The target was a DUF4258 domain-containing protein from Candidatus Daviesbacteria, possibly one domain of it, and the binder was an antibody Fv.

Target sequence: MKIVFTDHLLTRLKQRKISRNIVKEIFNQSLENYWDNLRNRHIVIGEVLYQGKYRKVMVAYDIIEKRIEAVTIHPITETEIKHRLQSGRWNYEKSKRKES

Starting binder: VH: QVQLVQSGAELKKPGASVKLSCKASGYTFTKYSISWVKQATGQGLEWIGEIIPAYDKAYYNEKFKGRATLTADKSTSTAYMELRSLRSEDSAVYFCARFGGREPGIIWGTGTTVTVSS VL: DIQMTQSPSSLSASVGDRVTITCKASDHIYDDLAWYQQKPGQAPRLLISGASNLATGVPSRFSGSGTGKDYTLTISSLQPEDFATYYCQQLRRPPYTFGGGTKVEIK

In silico complex, binder last:
Amino acid sequence: MKIVFTDHLLTRLKQRKISRNIVKEIFNQSLENYWDNLRNRHIVIGEVLYQGKYRKVMVAYDIIEKRIEAVTIHPITETEIKHRLQSGRWNYEKSKRKES
Amino acid sequence: QVQLVQSGAELKKPGASVKLSCKASGYTFTKYSISWVKQATGQGLEWIGEIIPAYDKAYYNEKFKGRATLTADKSTSTAYMELRSLRSEDSAVYFCARFGGREPGIIWGTGTTVTVSS
Amino acid sequence: DIQMTQSPSSLSASVGDRVTITCKASDHIYDDLAWYQQKPGQAPRLLISGASNLATGVPSRFSGSGTGKDYTLTISSLQPEDFATYYCQQLRRPPYTFGGGTKVEIK
Repeated sequence: MKIVFTDHLLTRLKQRKISRNIVKEIFNQSLENYWDNLRNRHIVIGEVLYQGKYRKVMVAYDIIEKRIEAVTIHPITETEIKHRLQSGRWNYEKSKRKES
Repeated sequence: QVQLVQSGAELKKPGASVKLSCKASGYTFTKYSISWVKQATGQGLEWIGEIIPAYDKAYYNEKFKGRATLTADKSTSTAYMELRSLRSEDSAVYFCARFGGREPGIIWGTGTTVTVSS
Repeated sequence: DIQMTQSPSSLSASVGDRVTITCKASDHIYDDLAWYQQKPGQAPRLLISGASNLATGVPSRFSGSGTGKDYTLTISSLQPEDFATYYCQQLRRPPYTFGGGTKVEIK
């Protein structure tokens, strides 16, 4: 499935001096996949070099007409992931790239 | 239908305690946390804390630690908030809410008015 | 803790006016923001979740925008039923703090 970037995300990546390749790498890894009940969006997590530190980074995305539309990127900690799962904000989900 | 139904109004004297209830229906109670929110008359909204029923784990706003206790009874699908050593500034409407849910998303309870007067 | 600064604290407007309310977070909240409407004696009503997602049953004259730390609620054409107090809330991490509110009054 082709990955496209929202104008919002492109602006954010430019402001933070983050390569688009980091987003693609996160999708290629697809280490963890969730649904976010607050944003009504899919979540993919990879482990990448982000702003000088190797860490888990999430990308929030939509699936629109057989395309993956990446919307938001930010780092996330194991403690934050645990809390989102325990509070019910996030649910486990299968990787969406494999469904194409 | 997802609902959060709260207990009725409370009139208390300074120094007393109150325990408010929030009964959940229409969803699996243990899947989602329940938050508590204070609103003094004519004032804004303050997040007090949340209870995660499945893990019996509470998180508190530092402002309310030591005064509020959040619990849940899984057998009755009911969340509770206890406020101790009541003062006049505790007079407010207290809401429960589910902020992390799915279909519907964010749901607020009906609210409980607490009045603390001598 | 993430602080939410909401402005203005109040405004007067006429039916048909475009109304803009802003919230600024003290740290990045990455679209983890909700907007609420509250009328006297009622629980808050969800208008927008995830910064821009209109809740079911909310009129399309309401919209949300913004990124990072800076978020805006817009009412494109104010109606008589829109006179209320509006709040933002960050849902990025506990404590889930609210903005101070904006009271929208009839001019």

The site was rich in arginine and histidine. The heavy chain (HC) met mainly a helix and loop spanning H83 to G88, while the light chain (LC) reached L38, R39, H74, E80, R84 and R89. Binder residues carry HC or LC, unprefixed residues belong to the target, and numbering is sequential along each chain. All structures and binding effects described here were computed, not measured.

## Step 1: LC I29V

Predicted binding with LC I29V held. Neither side chain at this CDR-L1 position made steady contact with the target, which probably explained why losing a methyl group mattered little. The starting design remained the current lead.

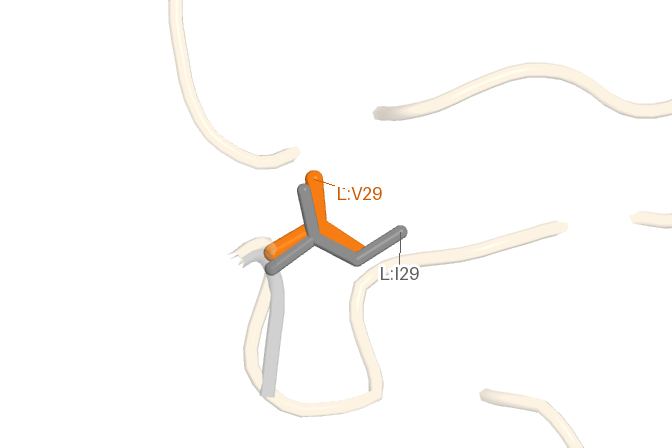
LC I29V, with no target residue near enough to draw; close-ups show old side chains gray, new ones orange and target residues blue. The close-ups each come from a single predicted structure, whose polar contacts are dashed; the text counts only contacts that most of the models share.

## Step 2: LC D32N/G50Y

The LC D32N/G50Y variant showed essentially unchanged predicted binding. In CDR-L1, LC D32 had formed salt bridges with R39, R84 and R89, whereas the neutral asparagine only hydrogen-bonded to R89. In CDR-L2, the new tyrosine packed against and hydrogen-bonded to R39, and the pose shifted. Gains may have offset losses, and neither swap was kept.

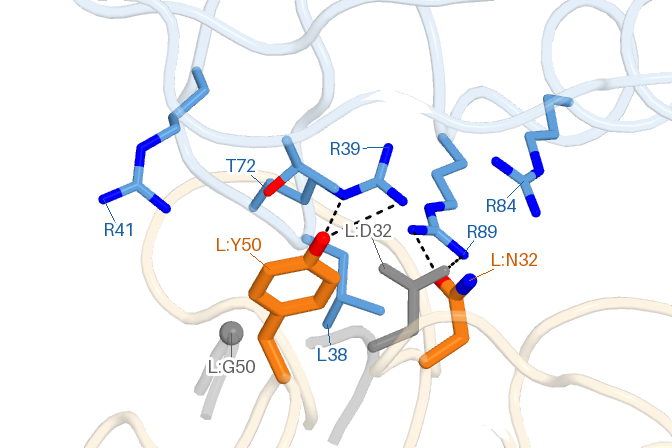
LC D32N/G50Y beside target L38, R39, R84 and R89.

## Step 3: HC I52N/LC D32E

Introducing HC I52N/LC D32E sharply lowered predicted affinity. In CDR-H2, HC I52 had rested against Q86 and S87; asparagine traded that packing for a hydrogen bond to the G88 backbone, and HC Y55 lost Q86. The longer LC E32 still paired with R84 and R89 but lost R39 and L38. Either swap could have been responsible, and both were discarded.

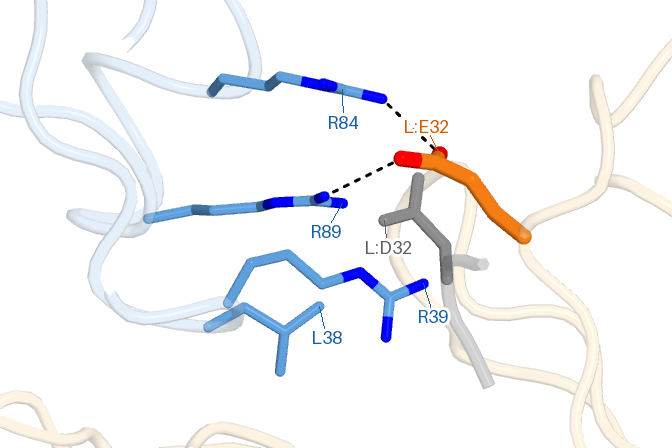
LC D32E with target L38, R39, R84 and R89.

## Step 4: HC I106P/LC L91I

HC I106P/LC L91I was expected to raise affinity. In CDR-H3, HC I106 had only grazed L38, and proline made no steady contact. In CDR-L3, LC I91 preserved the leucine's packing on L38 and backbone hydrogen bond to R89. New hydrogen bonds arose elsewhere, from LC S49 to R39 and N40 and from LC G50 to R41, suggesting an indirect benefit. This variant became the current lead.

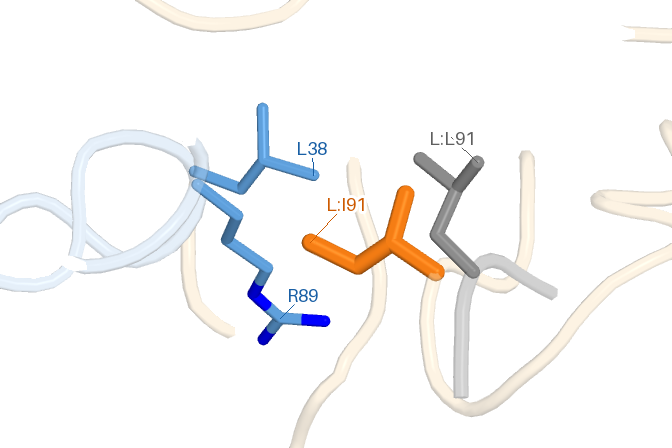
LC L91I next to target L38 and R89.

## Step 5: LC Y30W/G50P

Predicted binding with LC Y30W/G50P worsened greatly. Tryptophan in CDR-L1 kept the tyrosine's contacts with R39 and H74 and added packing on R16 and P75. Proline, which lacks an amide hydrogen, lay against R39 but lost the glycine's backbone bond to R41. The bonds from LC S49 to R39 and LC D31 to T72 also disappeared. Extra packing apparently could not compensate, and the pair was dropped.

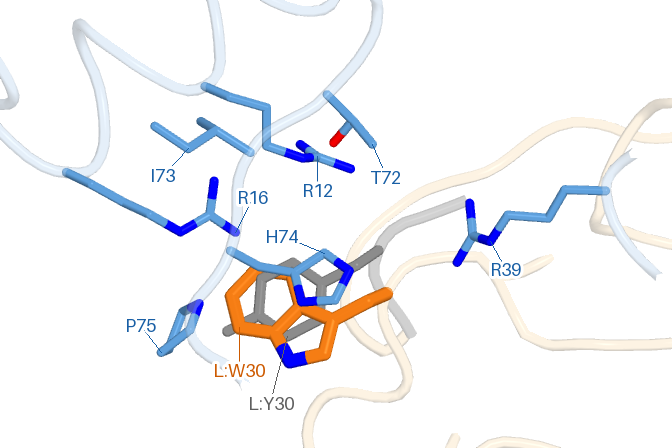
LC Y30W among target R16, R39, H74 and P75.

## Step 6: HC Y32F/S33T

The HC Y32F/S33T variant showed much poorer predicted binding. In CDR-H1, HC Y32 had packed on G88, but phenylalanine merely brushed S87. Threonine still touched S87 yet lost the serine's backbone-to-backbone hydrogen bond with it. This close approach seemed intolerant of even small changes, and the current lead stood.

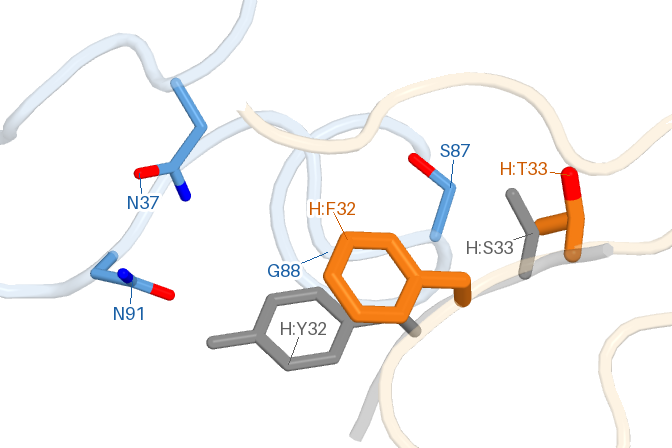
HC Y32F/S33T near target S87 and G88.

## Step 7: HC E103R

Introducing HC E103R kept predicted affinity about the same. Neither residue at this CDR-H3 position engaged the target steadily, which may explain why a charge reversal was tolerated against so basic a site. The swap was not retained.

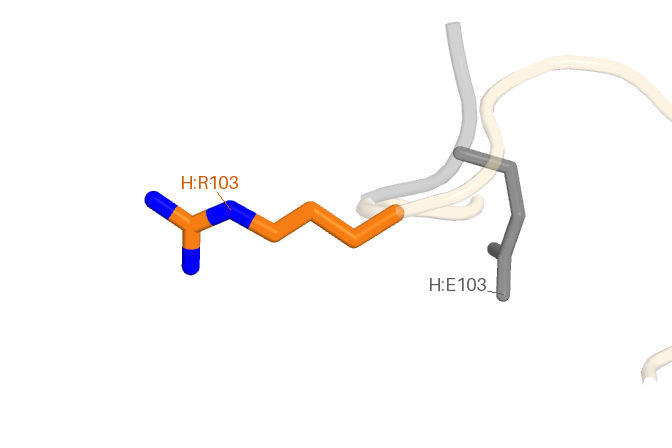
HC E103R, with no target residue close enough to be drawn.

## Step 8: HC Y55P/Y59H

HC Y55P/Y59H was expected to lower affinity. Proline maintained the tyrosine's contact with Q86, but histidine scarcely reached H83, against which HC Y59 had packed. LC P94 also lost H83, and LC R92 lost its backbone bond to R84. Looser contact with this helix was a plausible cause, and both swaps were set aside.

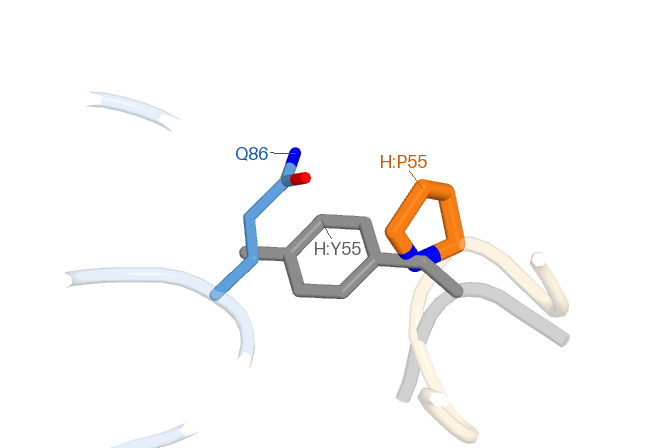
HC Y55P beside target Q86.

## Step 9: HC S33N/LC R92P

Predicted binding with HC S33N/LC R92P worsened severely, and the complex could not be modelled with confidence. HC S33 had bonded to S87, and LC R92, in CDR-L3, to E80 and R84. A larger residue at the former or a rigid proline at the latter might have disrupted these anchors, but no new contacts could be assessed. The current lead was unchanged.

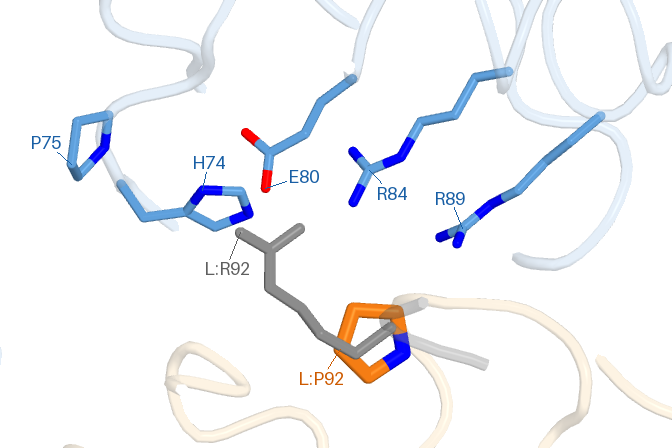
LC R92P with target H74, E80, R84 and R89.

## Step 10: HC F99I/LC D31Q

The HC F99I/LC D31Q variant showed better predicted binding. In CDR-H3, phenylalanine had only skimmed N37 and L38, whereas the branched isoleucine packed against L38, S87 and R89. In CDR-L1, glutamine gave up the aspartate's hydrogen bonds to H8 and T72 and lay against V71 and T72. Closer packing may have driven the gain, though the swaps were not separated. Both entered the current lead.

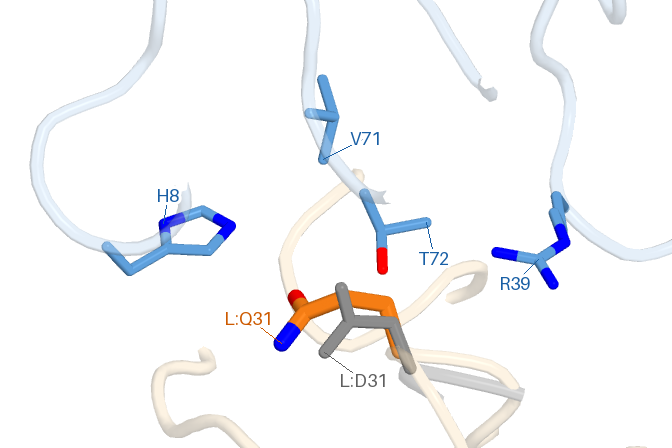
LC D31Q near target H8, V71 and T72.

## Step 11: LC R92Y

Introducing LC R92Y raised predicted affinity. The arginine had paired with E80 but also sat near the like-charged R84. Tyrosine removed that clash of charges, kept the backbone bond to R84 and packed on H74, while LC R93 took over the E80 salt bridge. Relieving repulsion without sacrificing the ion pair probably helped, and the swap was carried forward.

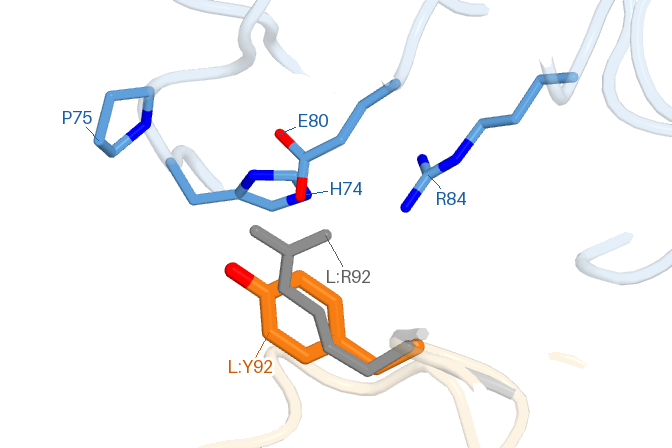
LC R92Y among target H74, P75, E80 and R84.

## Step 12: HC G100A/LC Y30L

HC G100A/LC Y30L was expected to lower affinity substantially. Leucine retained the tyrosine's contacts with R39 and H74. In CDR-H3, glycine had lightly touched N37; alanine instead packed on R89, while HC I99 lost both L38 and R89, and LC Q31 lost T72. The added methyl may have displaced its neighbour, although the leucine could also have contributed. Neither was adopted.

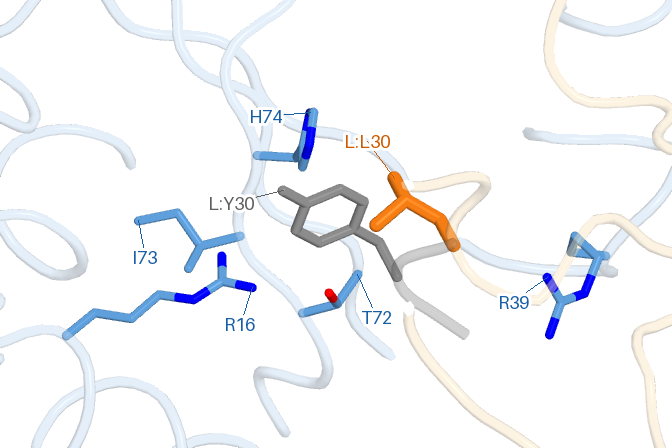
LC Y30L with target R16, R39 and H74.

## Step 13: HC Y55D/P106I

Predicted binding with HC Y55D/P106I worsened. The short aspartate hardly reached Q86, where the tyrosine ring had packed. The restored HC I106 contacted L38, but HC I99 lost R89 and LC Q31 lost T72. The new contact apparently did not repay these losses, so the current lead stayed.

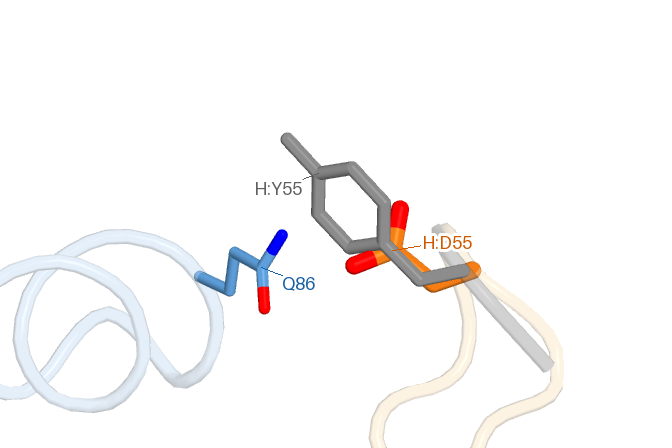
HC Y55D beside target Q86.

## Step 14: HC Y59H/LC Y96N

The HC Y59H/LC Y96N variant showed far poorer predicted binding. Histidine again gave up most of the packing on H83, and asparagine lost the light touch that LC Y96, in CDR-L3, had made there. HC I99 also lost L38 and R89. Shrinking both side chains may have left H83 poorly enclosed, and the pair was rejected.

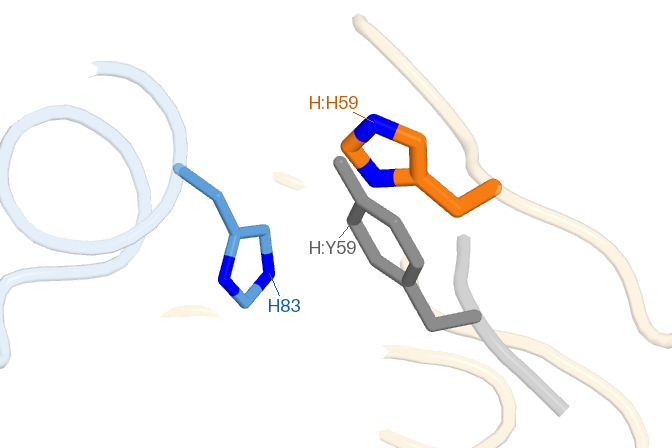
HC Y59H next to target H83.

## Step 15: HC Y59W/LC Y96Q

Introducing HC Y59W/LC Y96Q greatly lowered predicted affinity, and no reliable pose emerged. Both tyrosines had bordered H83. A larger ring at HC 59 did not rescue replacement of LC Y96, but without a dependable structure the cause remained uncertain. Neither swap was kept.

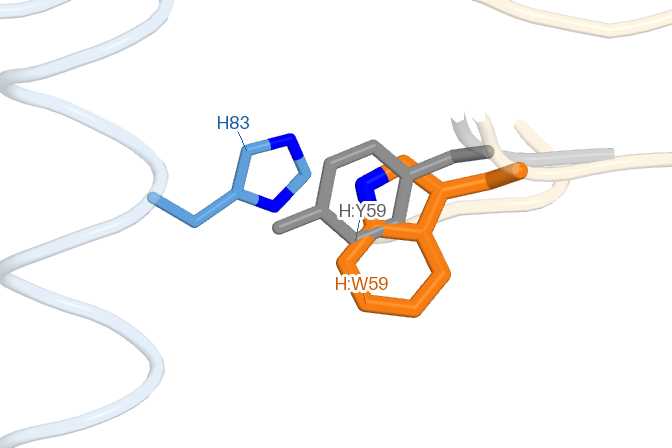
HC Y59W near target H83, with the variant laid onto the earlier design's pose.

## Overall best design

The best design came from step 11 and carried HC F99I/I106P and LC D31Q/L91I/R92Y. It was predicted to bind far better than the start, with a confidently modelled interface.

Final binder: VH: QVQLVQSGAELKKPGASVKLSCKASGYTFTKYSISWVKQATGQGLEWIGEIIPAYDKAYYNEKFKGRATLTADKSTSTAYMELRSLRSEDSAVYFCARIGGREPGPIWGTGTTVTVSS VL: DIQMTQSPSSLSASVGDRVTITCKASDHIYQDLAWYQQKPGQAPRLLISGASNLATGVPSRFSGSGTGKDYTLTISSLQPEDFATYYCQQIYRPPYTFGGGTKVEIK

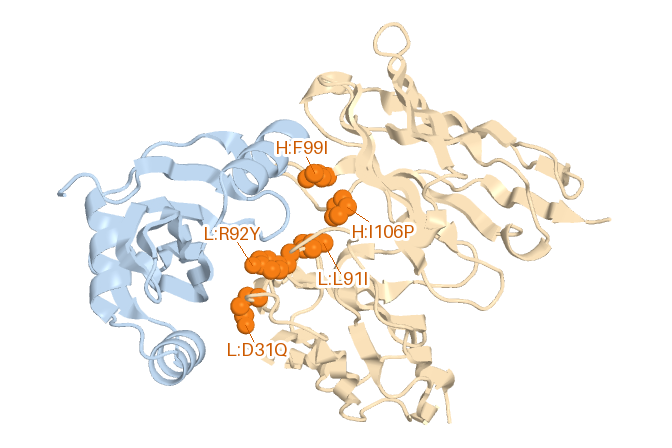
The whole final complex, with the target pale blue, the binder pale orange and side chains that differ from the start as orange spheres.

## What the target favored

On the HC side, the predictions favored close packing along H83 to G88: tyrosines at HC 32, 55 and 59, isoleucine at HC 52, and serine at HC 33 with its backbone bonded to S87. Branched aliphatic residues at HC 99 and LC 91 suited L38 and R89.

On the LC side, the best model paired LC D32 with R39 and R89, and LC R93 with E80. LC Y30 and LC Y92 packed on H74, LC Q31 lay against T72, and LC S49, LC G50 and LC N53 hydrogen-bonded along R39 to R41. The clearest single preference was tyrosine over arginine at LC 92, beside R84.

The predictions discouraged proline at LC 50 or LC 92, enlarging HC S33 or HC G100, and replacing LC Y30 or the tyrosines facing H83 and Q86. These warnings came from paired swaps, so individual blame remained uncertain. Swaps at LC 29 and HC 103, which made no steady target contact, offered no predicted gain.